# Mutations at the interface between a nanobody and a Bacillaceae thioredoxin

The target is a thiol reductase thioredoxin from Bacillaceae, a member of a protein family known for thiol–disulfide exchange. The site spans the loop leading into its Cys-Gly-Thr-Cys motif, a nearby helical stretch and the loop that follows.

Target sequence: MNEWTREKLLEEIEGEETLSVVYFYTPMCGTCGLASKMLNITKELFPNLVFGQIDVNYARELALKWEIESVPCVIVFYKGKLLEKKYALQSVEHLYHWFNELQSKIN

Starting nanobody sequence: QVKLEESGGGSVQAGGSLRLSCAASGHIYRILIMGWFRQVPGKEREGVARIKADDGSTWYADSVRDRFTISQDNAKNTVYLQMNSLKLEDTAIYYCTLDYYYSSTDQNVKLVWGQGTQVTVSS

Computed backbone of the complex, before any changes:
């Protein structure tokens, strides 16, 4: 996944054609490595979605705005609006079904 | 829930000193990082200083290096920011931050902000 600046993140979530998937982490997070691996695998199954990641410490005020209380955290945006937020990334299969469900909701 | 309580803000003349304190309360298994951000009027929040609880290593923004010192009291779950040689541009709301583990079996990192304390530097 591409590492985003705060400015790039704000630009990408305004996209009108597809979902934007944003992964929030910190380097000291013990579970964030596994979450990253699952998302990178799942990303390859959704070439039409936009994926990015950001160290939450460089966007701490956005974490406040979106009520991010822990990392790892994944937020899916559509047209600048938060659709869903998840903290528990159980498996690639779980993520696959989740993104398919969200795609069906915006059509 | 874990809360952060900041204190020590106020008004001071340029060249003066202030010491900020921030105490964490609530259920904490392990503190990872405590730190300070600030918001100068009309600007985005910016990082000021951080300290890792385990080894005491620190980071400072270039604008405050050699003037500000972050320190910790692990027994009290408290972090301090000693601010010396204060300048007009140090006027801001200062926010405490905490990254921590909730339990020994949960290695997710919980994130907490303080409510902020005003620091005003005048000539």

All structures and binding outcomes here are computational predictions, and none comes from an assay.

In the starting model, the nanobody's third complementarity-determining region (CDR3) supplies most contacts, reaching target Met28–Thr31, Val56, Arg60, Glu69 and Val71. Numbering is sequential along each chain and follows no antibody scheme. All mutations are in the binder, and each candidate is made from and compared with the current lead, initially the starting design.

## Tyrosine in place of Asp99

With tyrosine in place of Asp99 in CDR3, the binder ends up with far worse predicted binding. The aspartate forms a salt bridge with target Arg60, whereas the variant cannot be placed reliably. Lost charge, added bulk or both may be responsible.

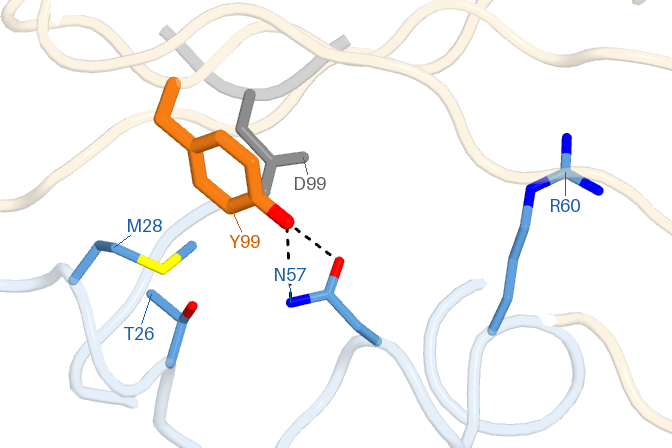
Tyrosine in place of Asp99 near target Thr26, Met28, Asn57 and Arg60, with the old side chain gray, the new one orange and target residues blue. Throughout, dashed lines are the polar contacts of just the one model drawn; the discussion ignores those that don't recur across predictions.

## Mutations to Val108, Arg109 and Asp112

With valine in place of Asn108, arginine in place of Val109 and aspartate in place of Val112, predicted affinity comes out far behind the current lead. In the original CDR3, Asn108 hydrogen-bonds to target Thr31, Val109 rests against target Cys29 and Val71, and the Val112 backbone bonds to target Arg60. No dependable complex emerges, and the mutations' separate effects are unresolved.

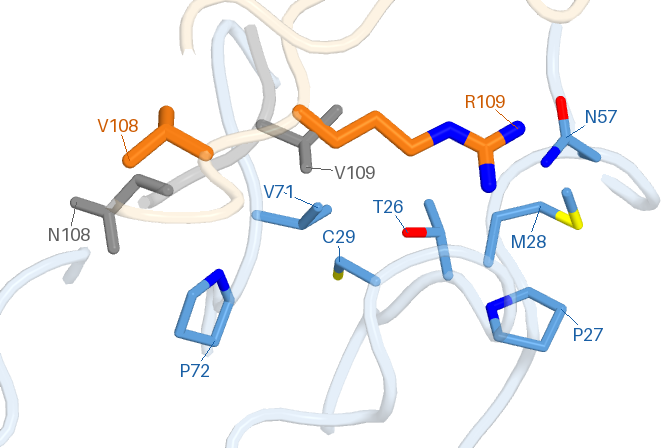
Arginine in place of Val109 and valine in place of Asn108, near target Cys29, Val71 and Pro72.

## Lysine in place of Val109

Lysine is tried in place of Val109; modelled binding drops sharply. Besides its side-chain contacts, the valine pairs its backbone with that of target Val71. The variant finds no convincing orientation, which suggests, as with arginine, that a long, charged side chain suits this nonpolar patch poorly.

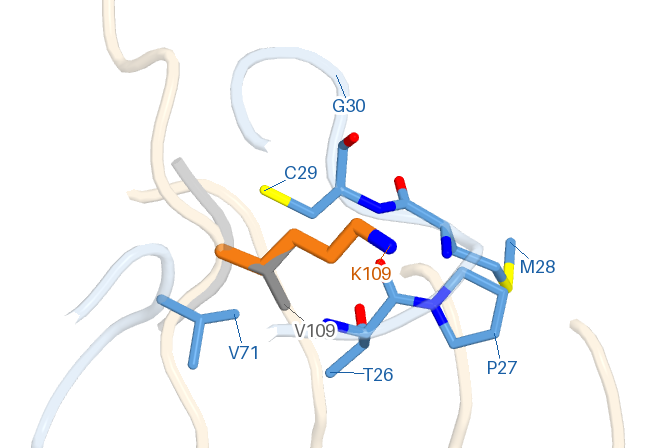
Lysine in place of Val109, overlaid on the earlier pose beside target Met28, Cys29 and Val71.

## Aspartate in place of Leu111

As for aspartate in place of Leu111 in CDR3, predicted binding ends up much worse. Leucine lies against target Val56 and Arg60, its backbone bonded to that of target Glu69. The variant has no reliable placement, plausibly because a carboxylate is costly to bury and gives up hydrophobic contact.

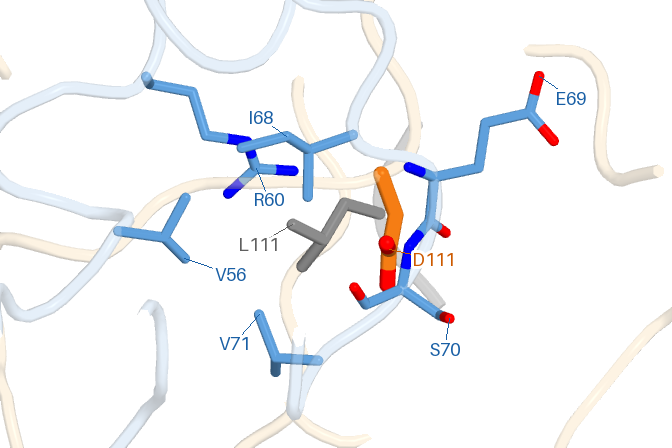
Aspartate in place of Leu111, overlaid on the earlier pose beside target Val56, Arg60 and Glu69.

## Mutations to Phe33, Gly54 and Arg110

With phenylalanine in place of Ile33, glycine in place of Asp54 and arginine in place of Lys110, computed affinity falls behind the current lead. Position 33 in CDR1 still meets target Met28, position 54 in CDR2 still lacks a stable contact, and position 110 in CDR3 still grazes target Glu69 and Ser70. Binder Arg50 gains contact with target Asn57. These contacts do not explain the decline.

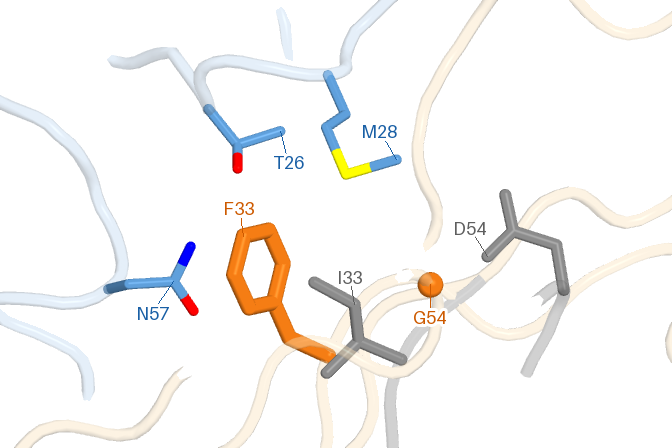
Phenylalanine in place of Ile33 and glycine in place of Asp54, with target Thr26, Met28 and Asn57.

## Serine in place of Thr97

Serine is tried in place of Thr97 in CDR3; modelled binding rises greatly, and this candidate becomes the current lead. Threonine leans on target Arg60, while serine only brushes target Asn57. The gains lie elsewhere: binder Ile33 meets target Pro27, and the binder's framework residues Glu44 and Arg45 settle against target Arg6 and Tyr58, respectively. Removing a methyl group may let this particular design seat more closely.

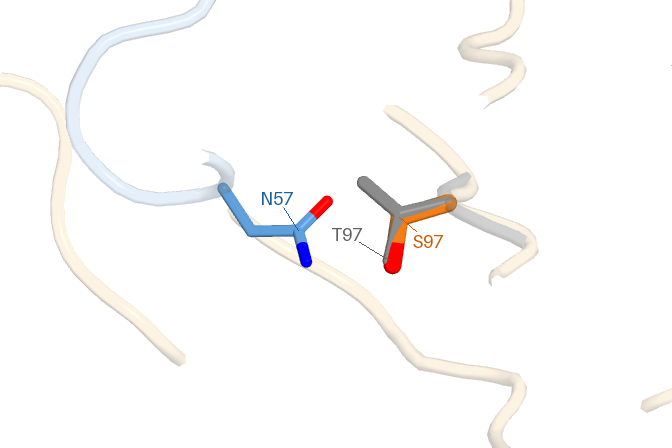
Serine in place of Thr97 near target Asn57, with the old binder overlaid on the new pose.

## Leucine in place of Ser97

With leucine in place of Ser97, the binder is predicted to bind worse. Leucine reaches target Arg60 and the nanobody shifts. Binder Phe37 and Arg45 gain target Leu64, but Phe37 leaves target Asn57 and Tyr58, and binder Ile33 leaves target Pro27. The larger side chain appears to impose a poorer fit.

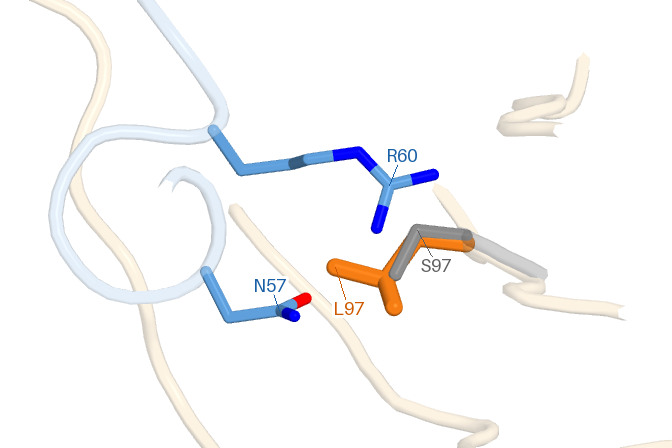
Leucine in place of Ser97 near target Asn57 and Arg60, with the old binder overlaid on the new pose.

## Glycine in place of Ser97

The predicted affinity with glycine in place of Ser97 comes out far behind the current lead. Glycine makes no lasting contact. Although binder Asn108 gains a hydrogen bond to target Thr31, binder Ile33 and Arg50 lose target Pro27, and binder Arg45 loses target Tyr58. Smallness alone seems insufficient, perhaps because glycine loosens the base of CDR3.

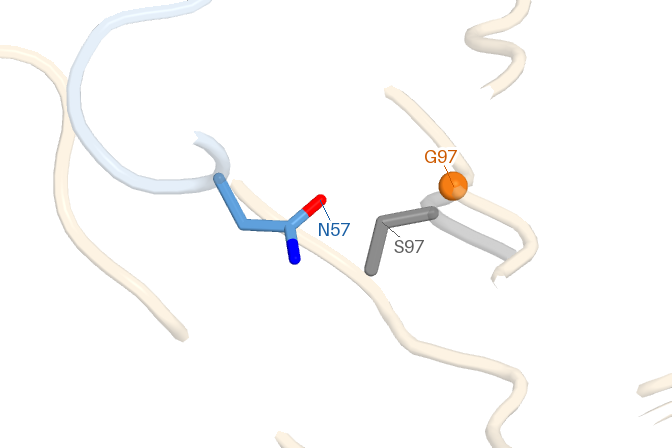
Glycine in place of Ser97, beside target Asn57.

## Tyrosine in place of Ile33

Tyrosine is tried in place of Ile33; computed binding falls steeply. Isoleucine touches target Pro27 and Met28, while tyrosine keeps only Met28. Binder Glu44, Arg50 and Asp99 also lose packing against target Arg6, Pro27 and Thr26, respectively. The ring may be too bulky to sit close to this loop.

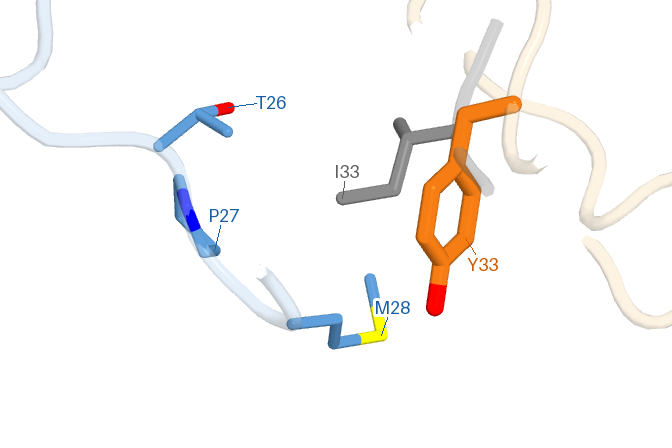
Tyrosine in place of Ile33, beside target Thr26, Pro27 and Met28.

## Mutations to Val32, Gln50 and Glu99

As for valine in place of Leu32, glutamine in place of Arg50 and glutamate in place of Asp99, predicted binding ends up far worse. In CDR1, Leu32 covers target Met28 and Cys29, but the shorter valine scarcely reaches Met28. In CDR2, glutamine forfeits the arginine's salt bridge to target Asp55 and its contact with target Pro27. Glu99 keeps a hydrogen bond to target Thr26 but loses that to target Asn57. Any of these losses could contribute.

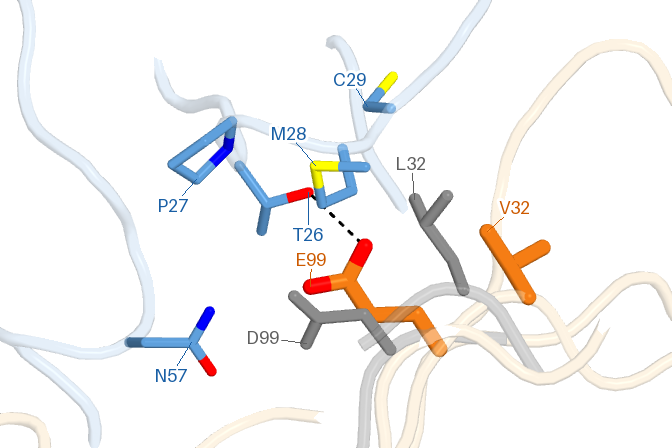
Glutamate in place of Asp99 and valine in place of Leu32, near target Thr26, Met28, Cys29 and Asn57.

## Phenylalanine in place of Leu111

With phenylalanine in place of Leu111, predicted affinity comes out ahead, and the mutation joins Ser97 in the current lead. Phenylalanine retains the leucine's contacts with target Val56, Ser70 and Val71, adds target Ile68 and Glu69, and restores the backbone hydrogen bond to Glu69. Broader nonpolar coverage probably outweighs contacts lost elsewhere with target Thr26 and Thr31.

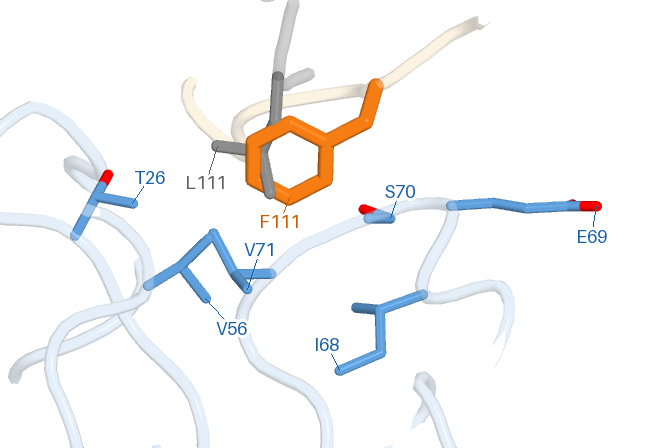
Phenylalanine in place of Leu111, among target Val56, Ile68, Glu69, Ser70 and Val71.

## Mutations to Val33, Asn54 and Met110

Valine is tried in place of Ile33, with asparagine in place of Asp54 and methionine in place of Lys110; modelled binding drops. Ile33, which now only skims target Asn57 and Arg60, gives way to a valine against target Met28. Position 54 loses a faint contact with that methionine, and position 110 sits more firmly on target Ser70. The contacts offer no clear explanation.

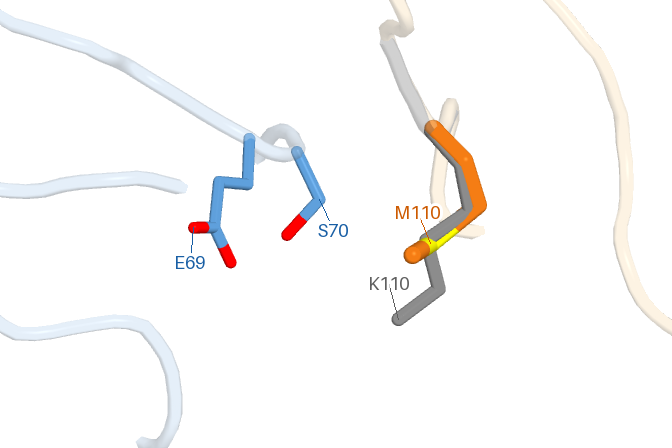
Methionine in place of Lys110, beside target Glu69 and Ser70.

## Mutations to Ala99, Gly109 and Tyr111

With alanine in place of Asp99, glycine in place of Val109 and tyrosine in place of Phe111, predicted binding ends up much worse. No trustworthy complex results. Alanine cannot keep the current lead's salt bridge to target Arg60, glycine removes the side chain lying against target Met28, Cys29 and Val71, and tyrosine adds a hydroxyl to the ring beside target Val56 and Ile68. Their effects cannot be separated.

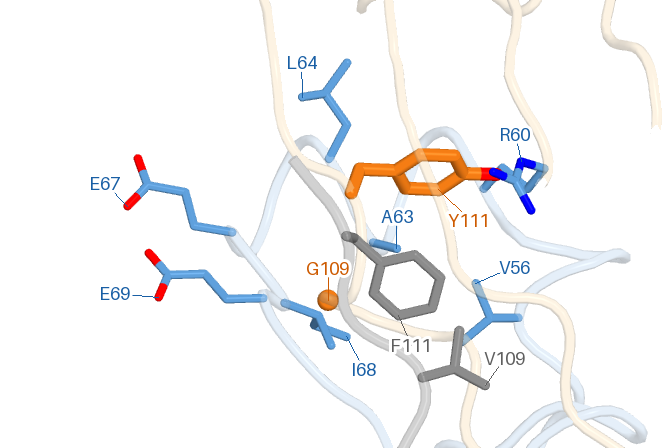
Tyrosine in place of Phe111 and glycine in place of Val109, overlaid on the earlier pose with target Val56, Arg60, Ile68 and Glu69.

## Mutations to Leu33, Gln108 and Arg110

With leucine in place of Ile33, glutamine in place of Asn108 and arginine in place of Lys110, computed affinity comes out ahead, and all three pass into the current lead. Leu33 trades glancing contacts for a seat on target Pro27 and Met28. Where Asn108 bonds to target Thr31, the longer glutamine hydrogen-bonds to target Ser70 and the backbone of target Val71 and Pro72. Arg110 remains peripheral, and binder Phe111 loses target Val71. Positions 33 and 108 are plausible contributors, but neither is tested alone.

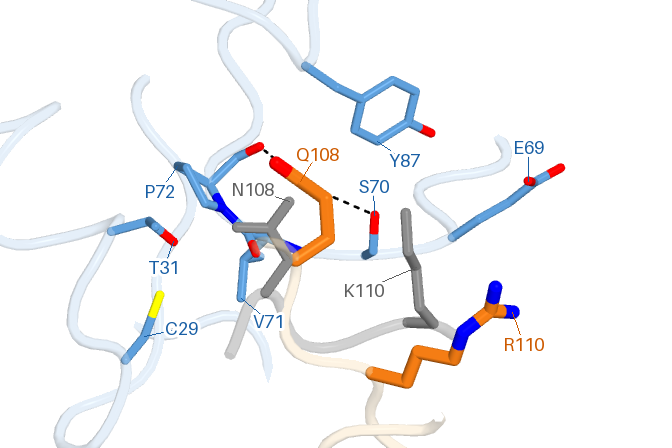
Glutamine in place of Asn108 and arginine in place of Lys110, near target Thr31, Glu69, Ser70, Val71 and Pro72.

## Mutations to Tyr50, Leu54 and Ile108

Tyrosine is tried in place of Arg50, with leucine in place of Asp54 and isoleucine in place of Gln108; modelled binding drops heavily. Tyr50 meets target Arg60 instead of target Pro27 and Asp55, Leu54 has no stable partner, and Ile108 cannot make the glutamine's side-chain hydrogen bonds. The nanobody shifts, regaining the salt bridge from its Asp99 to target Arg60 but pulling its Leu33 off target Pro27 and Met28. The lost polar contacts may together help orient it.

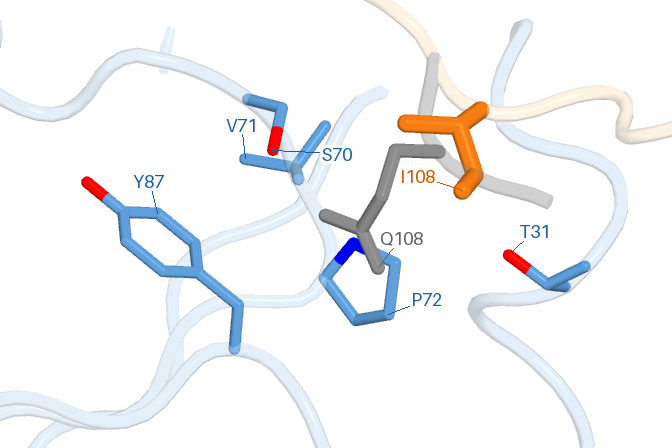
Isoleucine in place of Gln108, near target Thr31, Ser70, Val71 and Pro72.

## Asparagine in place of Asp99

As for asparagine in place of Asp99, the binder is expected to bind about as well as before, and the current lead stands. Both residues touch target Thr26 and hydrogen-bond to target Asn57. Asparagine adds a bond to Thr26, while binder Trp113 loses its bond to Asn57. In this pose, size and hydrogen bonding seem to matter more than charge.

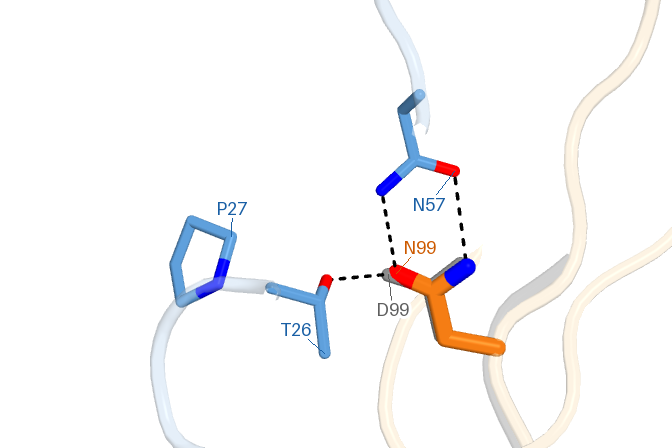
Asparagine in place of Asp99, beside target Thr26, Pro27 and Asn57.

## Mutations to Thr97, Gly103 and Ser105

With threonine in place of Ser97, glycine in place of Ser103 and serine in place of Thr105, predicted affinity comes out about even with the current lead, which is retained. Either residue at 97 lightly touches target Asn57, and CDR3 positions 103 and 105 form no persistent contact. Binder Glu44 loses packing against target Arg6. Threonine no longer leans on target Arg60, so serine's earlier advantage may depend on the surrounding sequence.

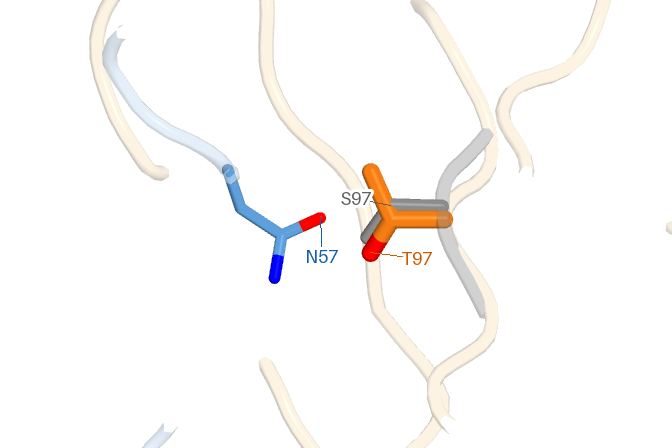
Threonine in place of Ser97, beside target Asn57.

## The resulting design and what the target favors

The best design overall carries Leu33, Ser97, Gln108, Arg110 and Phe111. It is predicted to bind far better than the starting nanobody, with a confidently modelled interface.

Final sequence: QVKLEESGGGSVQAGGSLRLSCAASGHIYRILLMGWFRQVPGKEREGVARIKADDGSTWYADSVRDRFTISQDNAKNTVYLQMNSLKLEDTAIYYCSLDYYYSSTDQQVRFVWGQGTQVTVSS

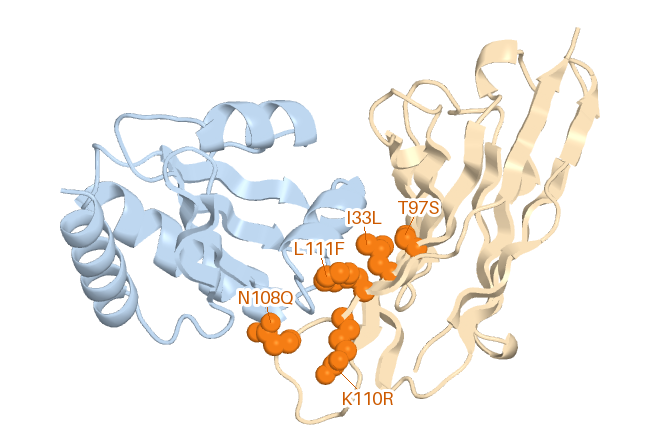
The whole final complex, with the target pale blue, the binder pale orange and side chains that differ from the start as orange spheres.

The predictions favor a CDR3 with nonpolar anchors: valine at 109, against target Cys29 and backbone-paired with target Val71, and phenylalanine at 111, against target Val56 and Ile68. They also favor compact polar residues, with serine at 97 and aspartate at 99, although threonine and asparagine, respectively, appear tolerated in the final background.

Around this core, the favored design covers target Pro27 and Met28 with its Leu32 and Leu33, bridges its Arg50 to target Asp55, and bonds its Gln108 to target Ser70–Pro72. Support for these choices comes from combined mutations and is less direct. The binder's framework adds Phe37 and Trp113 around target Asn57 and Glu44 opposite target Arg6, none of which is varied here.

The predictions argue against charged residues at binder positions 109 and 111, tyrosine at 33 or 99, and glycine or leucine at 97.